User: An arginine projects from a helix at the binding site of my target, an ABM domain-containing protein. What does a nanobody need to fit around it?

Target: MIHEIAQITIKPGMEAQFEAGVAQAKPLFLRARGCHGLNLQRSIEEPSRYTLVVAWETVEDHMVHFRESDDFQTWRKLVGDCFVAPPQVHHVNTVI

Starting nanobody: QVQLQESGGGLVQAGGSLRLSCKASGITVSSFIMTWYRQAPGKERELVALITTTGSIYTVDSVKGRFTISRDNVQNTVYLEMNNLKPEDTAVYYCNAFRYLMDEDYWGQGTQVTVSS

This is the structural model for those sequences.
Amino acid sequence: MIHEIAQITIKPGMEAQFEAGVAQAKPLFLRARGCHGLNLQRSIEEPSRYTLVVAWETVEDHMVHFRESDDFQTWRKLVGDCFVAPPQVHHVNTVI
Amino acid sequence: QVQLQESGGGLVQAGGSLRLSCKASGITVSSFIMTWYRQAPGKERELVALITTTGSIYTVDSVKGRFTISRDNVQNTVYLEMNNLKPEDTAVYYCNAFRYLMDEDYWGQGTQVTVSS
């Protein structure tokens, strides 16, 4: 099991809208092939910065199967207006 | 007008090496998640390797240690170095440029790699 790490910066003043969009998107992730959970973390020091952490069985479940789904398009539409810049995405293993 | 042009495919004997190139125009490769996919006849397209905008690399287990993705920002080109090629690596290899959660997803036409036993 791996984790998607999405580093996201939101337009100032759109934080509540973004958080509501992620909450609405949570079922899309939870029904996705290989998804084991999602949480959204808000930076204390920089309140317009967020980290979205998604547990996937494989990188391919994220970057092929979810990416190619209709649910990914719904996800993009729920939150896409909130971004200052494209999210920065990478994948990690848990080692400790 | 965005174009991704793959090259460097061909016929090679098992154990051999090839270097695929994906030259981009109309976009800057360092601003996209750049991915190599492949598709063999009768099989689903599969991810081979990707390089993120920050330069982080993921390579699938089946080719790990044999294939290496890299990016040359000066030439605006992404490479796939393929070593110790096996007949099961035979496929059309596709270059993809993807900007995460934005409406930008570009594909090349593909380049054939054939590995003979």

Expert: That arginine is target R67, which meets binder Y37, N96, F98 and D105. Nearby, binder Y100 and L101 in the CDR3 loop lie against a largely hydrophobic patch. Numbering runs sequentially along each chain, with no antibody scheme. All structures and binding changes here are computed, and none is confirmed by measurement.

User: What does T52->M do in CDR2, where threonine only grazes target V89?

Expert: Predicted affinity rises, and this becomes the best design so far. Methionine packs against V89, probably because its longer side chain spans a gap.

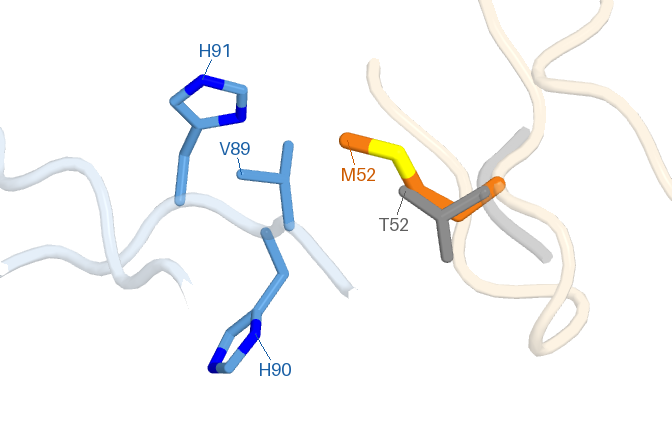
T52->M near target V89, H90 and H91, with the old side chain gray, the new one orange and target residues blue. Only one of the repeated predictions is pictured each time, with dashes for its possible hydrogen bonds; some don't hold up in repeat predictions, and the text doesn't count them.

User: Binder N96 hydrogen-bonds to target R67. What about N96->D?

Expert: It is predicted to bind far worse, so N96 stays. Aspartate looks like a natural partner for arginine, but no reliable binding arrangement emerges, leaving no contacts to explain the result.

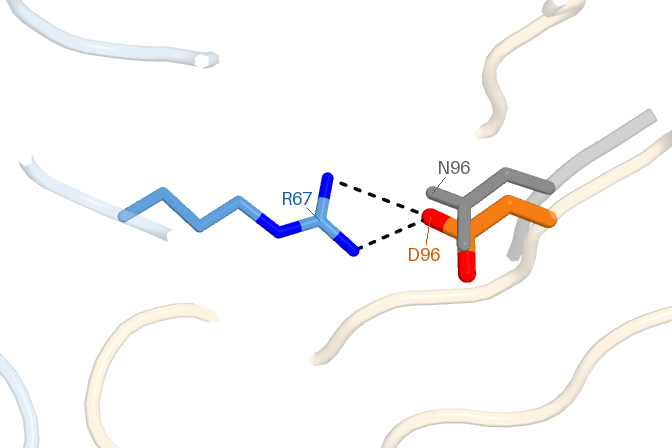
N96->D beside target R67.

User: And M52->F, replacing the methionine against target V89?

Expert: The design underperforms in silico, and M52 remains. Phenylalanine reaches target H91 as well as V89, but a rigid ring may fit this strand less comfortably than a flexible chain.

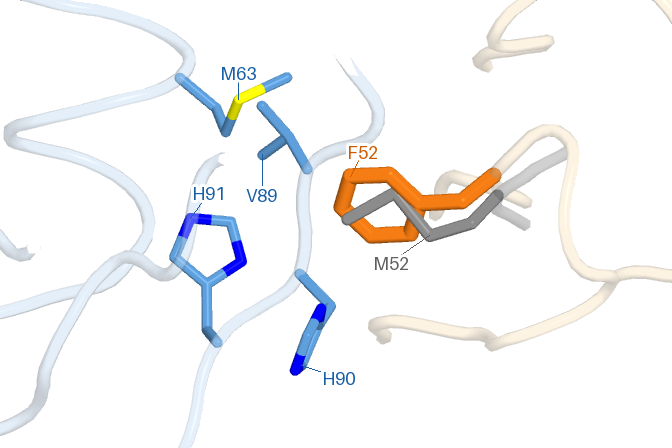
M52->F with target M63, V89, H90 and H91.

User: How does Y58->I/L101->G fare?

Expert: Binder Y58 touches target V59 and hydrogen-bonds to E60, while L101 nestles among target F72, W75, R76, F83 and P87. Predicted affinity falls, and neither substitution is kept. Isoleucine contacts target V59 and M63, and glycine merely brushes G80 and F83. The binder shifts, and its Y100 loses a hydrogen bond to target E4. Emptying the leucine's pocket plausibly contributes.

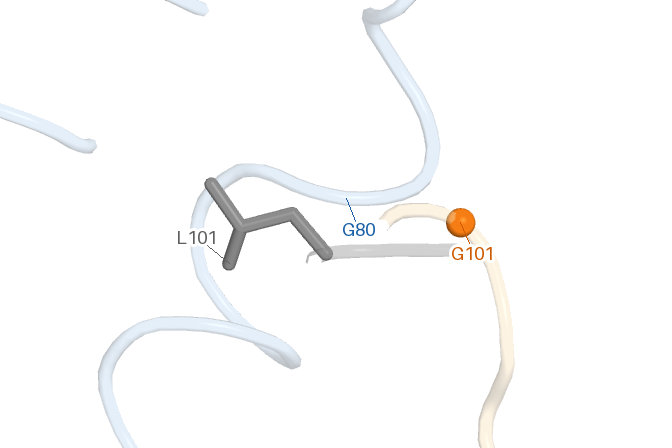
L101->G near target G80, with the old binder superposed on the new pose.

User: L101->V/D105->E alters that pocket leucine and an aspartate salt-bridged to target R67. What follows?

Expert: The pair is predicted to destabilize the complex greatly and is dropped. The binder cannot be placed with confidence. Both substitutions preserve chemical character, so side-chain length or shape may matter at either position.

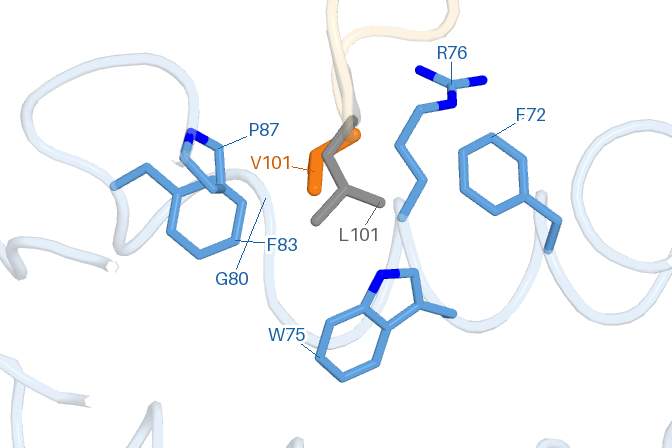
L101->V among target F72, W75, R76, F83 and P87.

User: What about Y58->Q/Y100->F?

Expert: Binder Y58 meets target V59 and E60. Binder Y100 hydrogen-bonds to target E4 and H62 and lies against H62, F72 and V89. The design underperforms badly in silico, with no dependable pose, so both tyrosines stay. Phenylalanine lacks the hydroxyl for side-chain hydrogen bonds, a possible cause that cannot be separated from the change at 58.

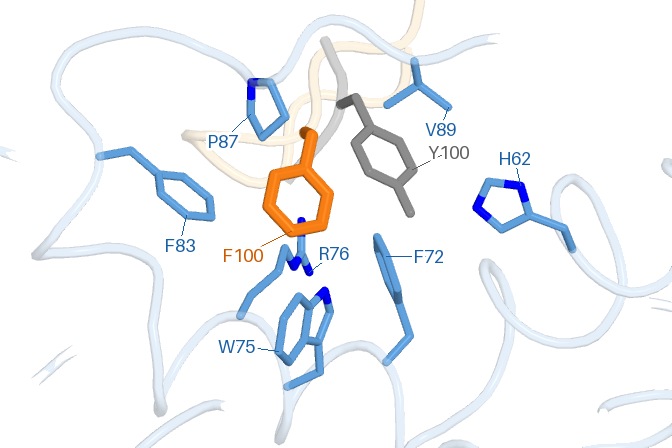
Y100->F with target H62, F72, W75 and V89.

User: Binder T54 skims target Q88, and F98 rests on target R67 and F72. What does T54->I/F98->W do?

Expert: It outperforms the best design so far in silico, and both substitutions carry forward. Isoleucine packs against target H90, tryptophan covers target M63 and R67, and binder V60 gains contact with target E60. Either larger side chain could help by burying more surface.

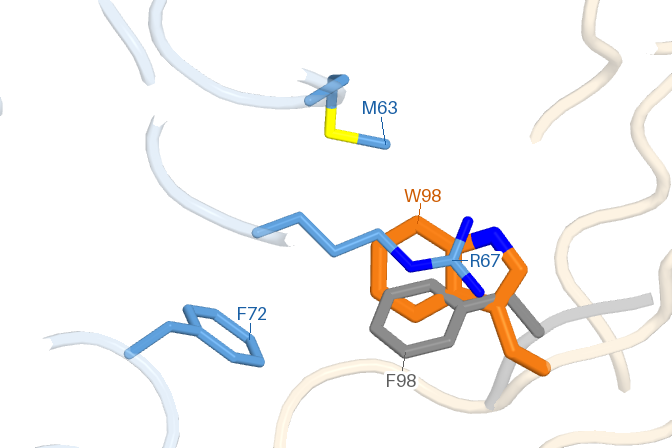
F98->W beside target M63, R67 and F72.

User: On that background, what about S30->R/N96->D? Serine has no lasting target contact, and asparagine still hydrogen-bonds to target R67.

Expert: This is predicted to bind better, and both are kept. D96 forms a salt bridge with R67, while R30 finds no steady partner. Since N96->D alone is strongly unfavorable in the earlier design, its effect seems to depend on context, perhaps the neighboring W98 or the accompanying R30.

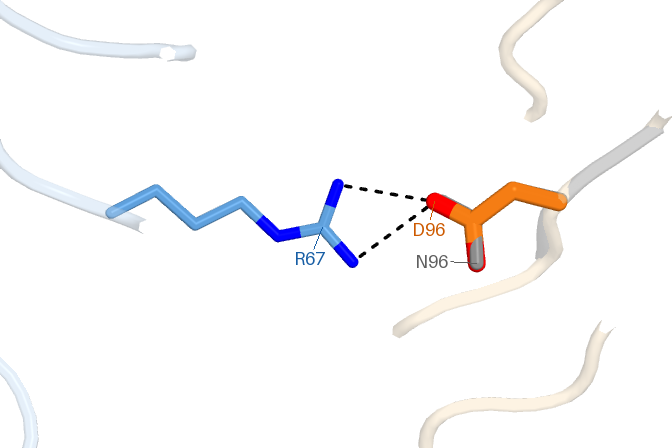
N96->D facing target R67.

User: Y100->V/L101->E replaces the tyrosine bonded to target E4 and H62 and the leucine against target W75 and F83. What happens?

Expert: Predicted affinity falls steeply, and the design is set aside without a credible pose. Valine probably leaves the tyrosine's space unfilled, while glutamate would bring charge into mostly nonpolar surroundings.

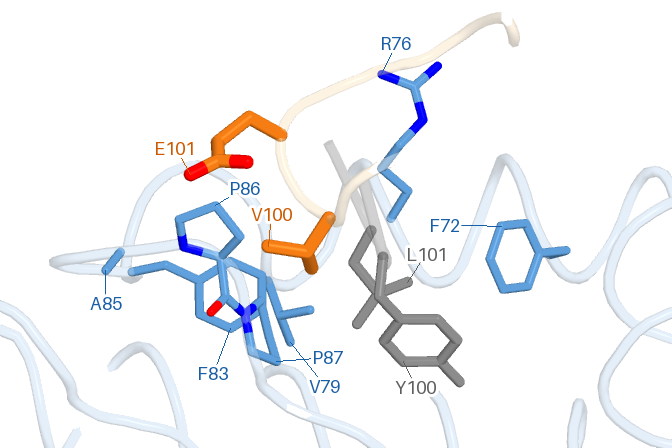
Y100->V/L101->E laid onto the earlier pose, near target F72, R76, F83 and P87.

User: And L50->N/Y100->V, changing that tyrosine along with a leucine on target M63?

Expert: It is predicted to bind much worse and is discarded. No trustworthy complex emerges, though both substitutions remove nonpolar surface that the interface may need.

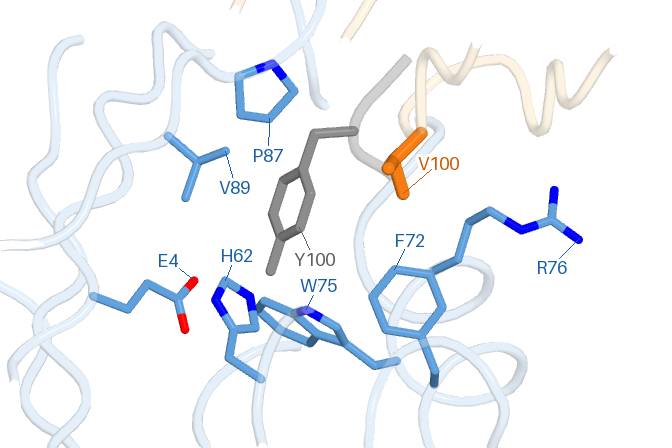
Y100->V superposed on the earlier pose, with target E4, H62, F72 and V89.

User: Binder I54 now contacts target Q88 and H90, and L101 occupies its pocket. How about I54->T/L101->H?

Expert: The design underperforms by a wide margin in silico, so I54 and L101 stay. Its placement is uncertain. Polar histidine may suit the pocket poorly, and threonine may give up packing on the strand.

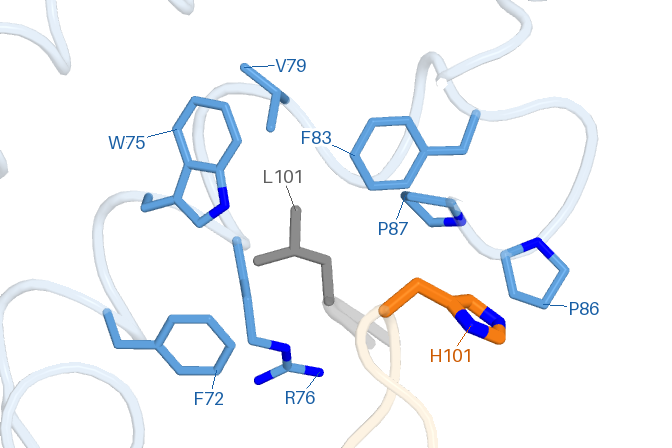
L101->H among target F72, W75, V79 and F83.

User: What of R99->M/L101->E, where arginine lies on target P86 and leucine sits in the same pocket?

Expert: A large destabilization of the complex is predicted, and neither is adopted. Without a reliable pose, the cost of burying glutamate is only a plausible cause, and methionine's share is unknown.

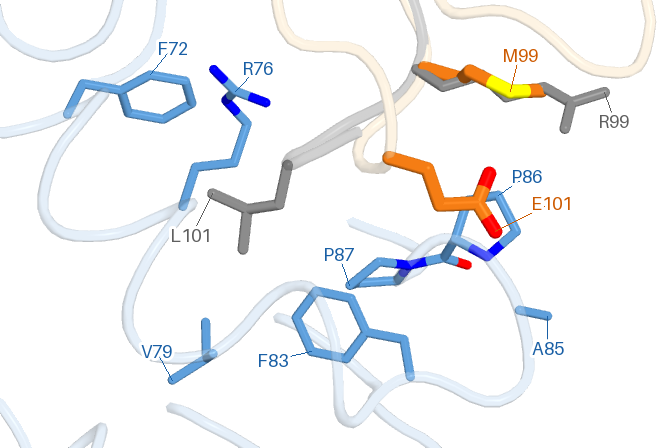
R99->M/L101->E laid onto the earlier pose, near target F72, F83, P86 and P87.

User: Y58->R/L101->I changes the tyrosine on target V59 and E60 and swaps the pocket leucine for its isomer. What is the outcome?

Expert: Predicted binding is far worse, and the best design so far stands. The binder has no well-defined placement. Isoleucine branches closer to the backbone and may fit differently, but arginine could also be responsible.

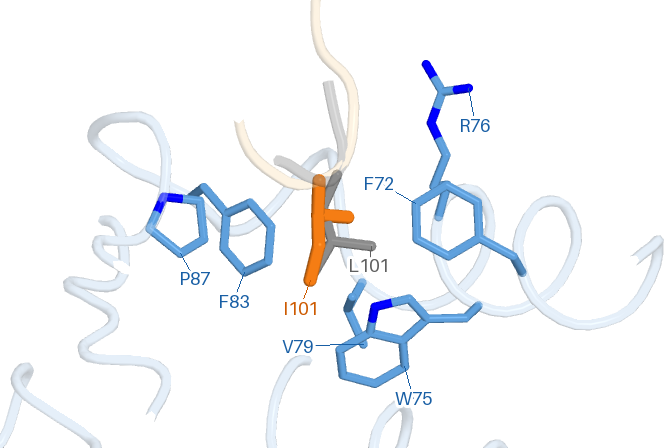
L101->I with target F72, W75, F83 and P87.

User: And I33->L/Y58->R, pairing that tyrosine substitution with one at the CDR1 isoleucine on target M63?

Expert: Predicted affinity drops sharply, so both are rejected. Leucine only brushes target M63 and V89. Arginine keeps target V59 but loses E60 despite their opposite charges, and binder L47, I54 and V60 also lose contacts. Looser packing around CDR2 may be the cost.

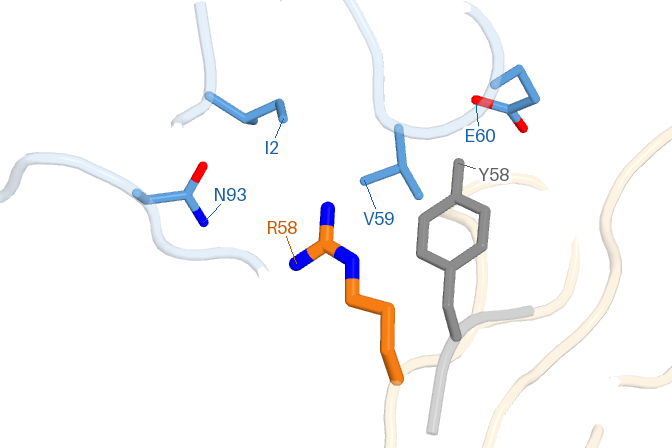
Y58->R near target V59 and E60.

User: Binder I57 has no persistent target contact, while D103 forms a salt bridge with target R76. What does I57->K/D103->P do?

Expert: It is predicted to stabilize the complex, giving a new best design so far. Lysine has no steady partner and proline hardly reaches R76, so contacts do not explain the gain. Proline might stiffen CDR3 in a useful shape, though neither substitution is isolated.

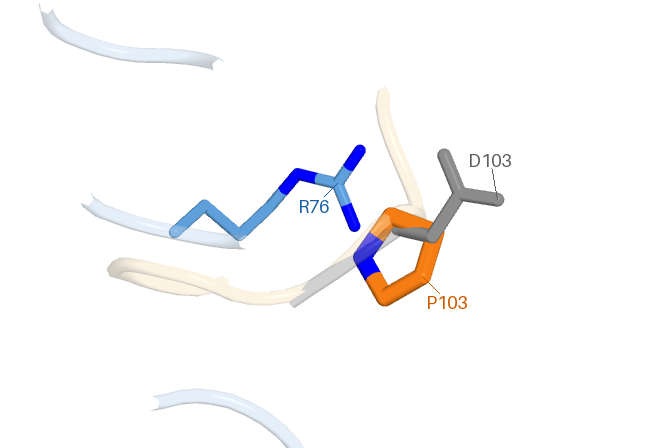
D103->P beside target R76.

User: What about Y58->N/Y100->L, at the tyrosines bonded to target E60 and to target E4 and H62?

Expert: This underperforms heavily in silico and is not kept. Asparagine still hydrogen-bonds to E60. Leucine packs against target H62, M63, F72 and V89 but makes no hydrogen bonds, and binder L101 loses target F72 and R76. Nonpolar packing alone may be insufficient at 100, although the ring at 58 is also gone.

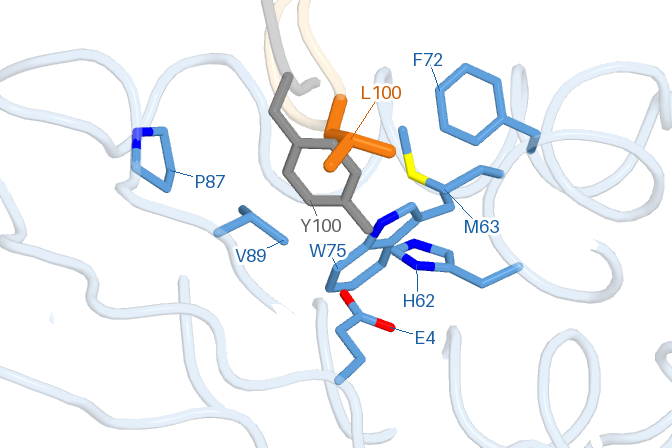
Y100->L with target E4, H62, M63, F72 and V89.

User: Binder W98 covers target M63 and R67, and P103 grazes target R76. How does W98->E/P103->Y compare?

Expert: It is predicted to bind far worse, so W98 and P103 remain. Glutamate forms salt bridges with R67 and R76, while tyrosine rests on R76 and hydrogen-bonds to the target K77 backbone. However, binder D96 loses its bridge to R67, and Y58 its bond to target E60. The new polar contacts may not repay those losses and the missing ring.

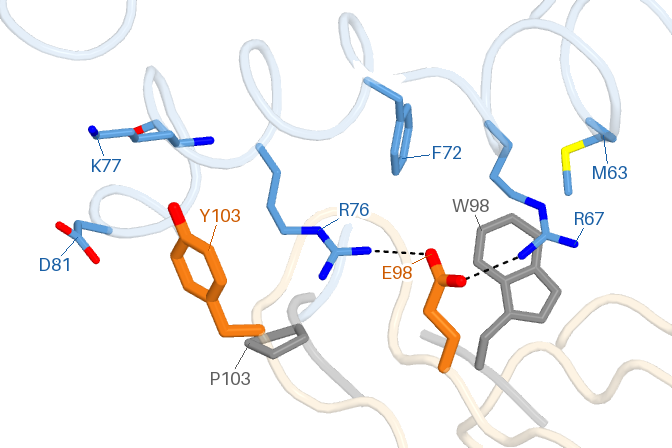
W98->E/P103->Y near target M63, R67, R76 and K77.

User: And W98->I alone, at that contact with target M63 and R67?

Expert: Predicted affinity falls, and tryptophan stays. Isoleucine retains R67 but loses M63, suggesting that a broad ring helps span both.

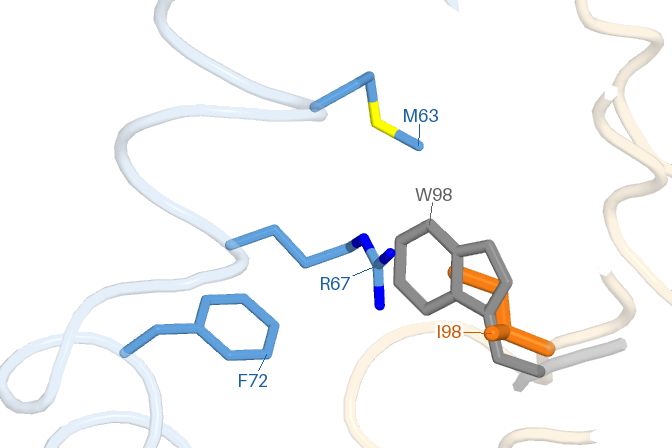
W98->I beside target M63, R67 and F72.

User: What does T53->H do, where threonine lightly touches target Q88?

Expert: It is predicted to destabilize the complex severely, so T53 is retained. Histidine packs against Q88, which does not explain the loss. The position may have little room for bulk.

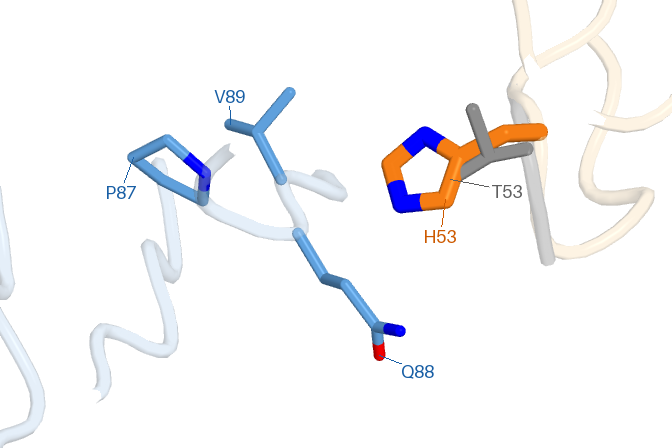
T53->H with target P87, Q88 and V89.

User: Which design is best overall?

Expert: The one carrying S30->R/T52->M/T54->I/I57->K/N96->D/F98->W/D103->P. It is predicted to bind far better than the start, with a confidently modelled interface.

Its sequence: QVQLQESGGGLVQAGGSLRLSCKASGITVRSFIMTWYRQAPGKERELVALIMTIGSKYTVDSVKGRFTISRDNVQNTVYLEMNNLKPEDTAVYYCDAWRYLMPEDYWGQGTQVTVSS

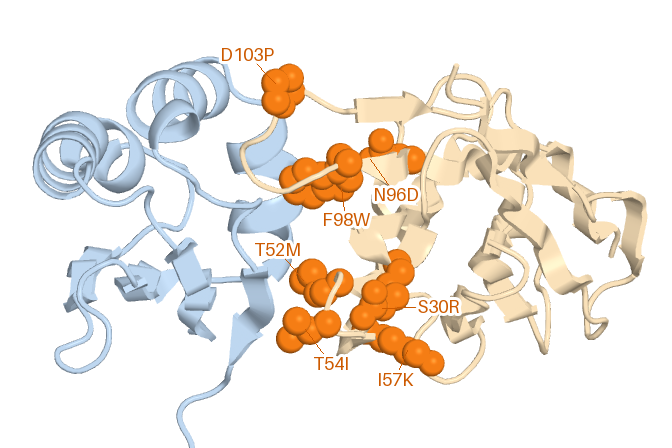
The whole final complex, with the target pale blue, the binder pale orange and side chains that differ from the start as orange spheres.

User: So what does this target want from a binder?

Expert: The predictions favor tyrosine at binder 100, bonding to target E4 and H62, leucine at 101 in the pocket lined by target F72, W75 and F83, and tyrosine at 58 against target V59 and E60. Every design replacing one of these fares worse, though always with a second substitution present.

Around target R67, they favor a broad aromatic at binder 98 and aspartates at 96 and 105, with D96 favorable only in the later background. Along the target strand from Q88 to H90, they favor flexible methionine at binder 52, small threonine at 53 and possibly nonpolar isoleucine at 54.

They argue against shrinking or charging the hydrophobic CDR3 anchors, placing rings at 52 or 53, and assuming that an added salt bridge improves a design.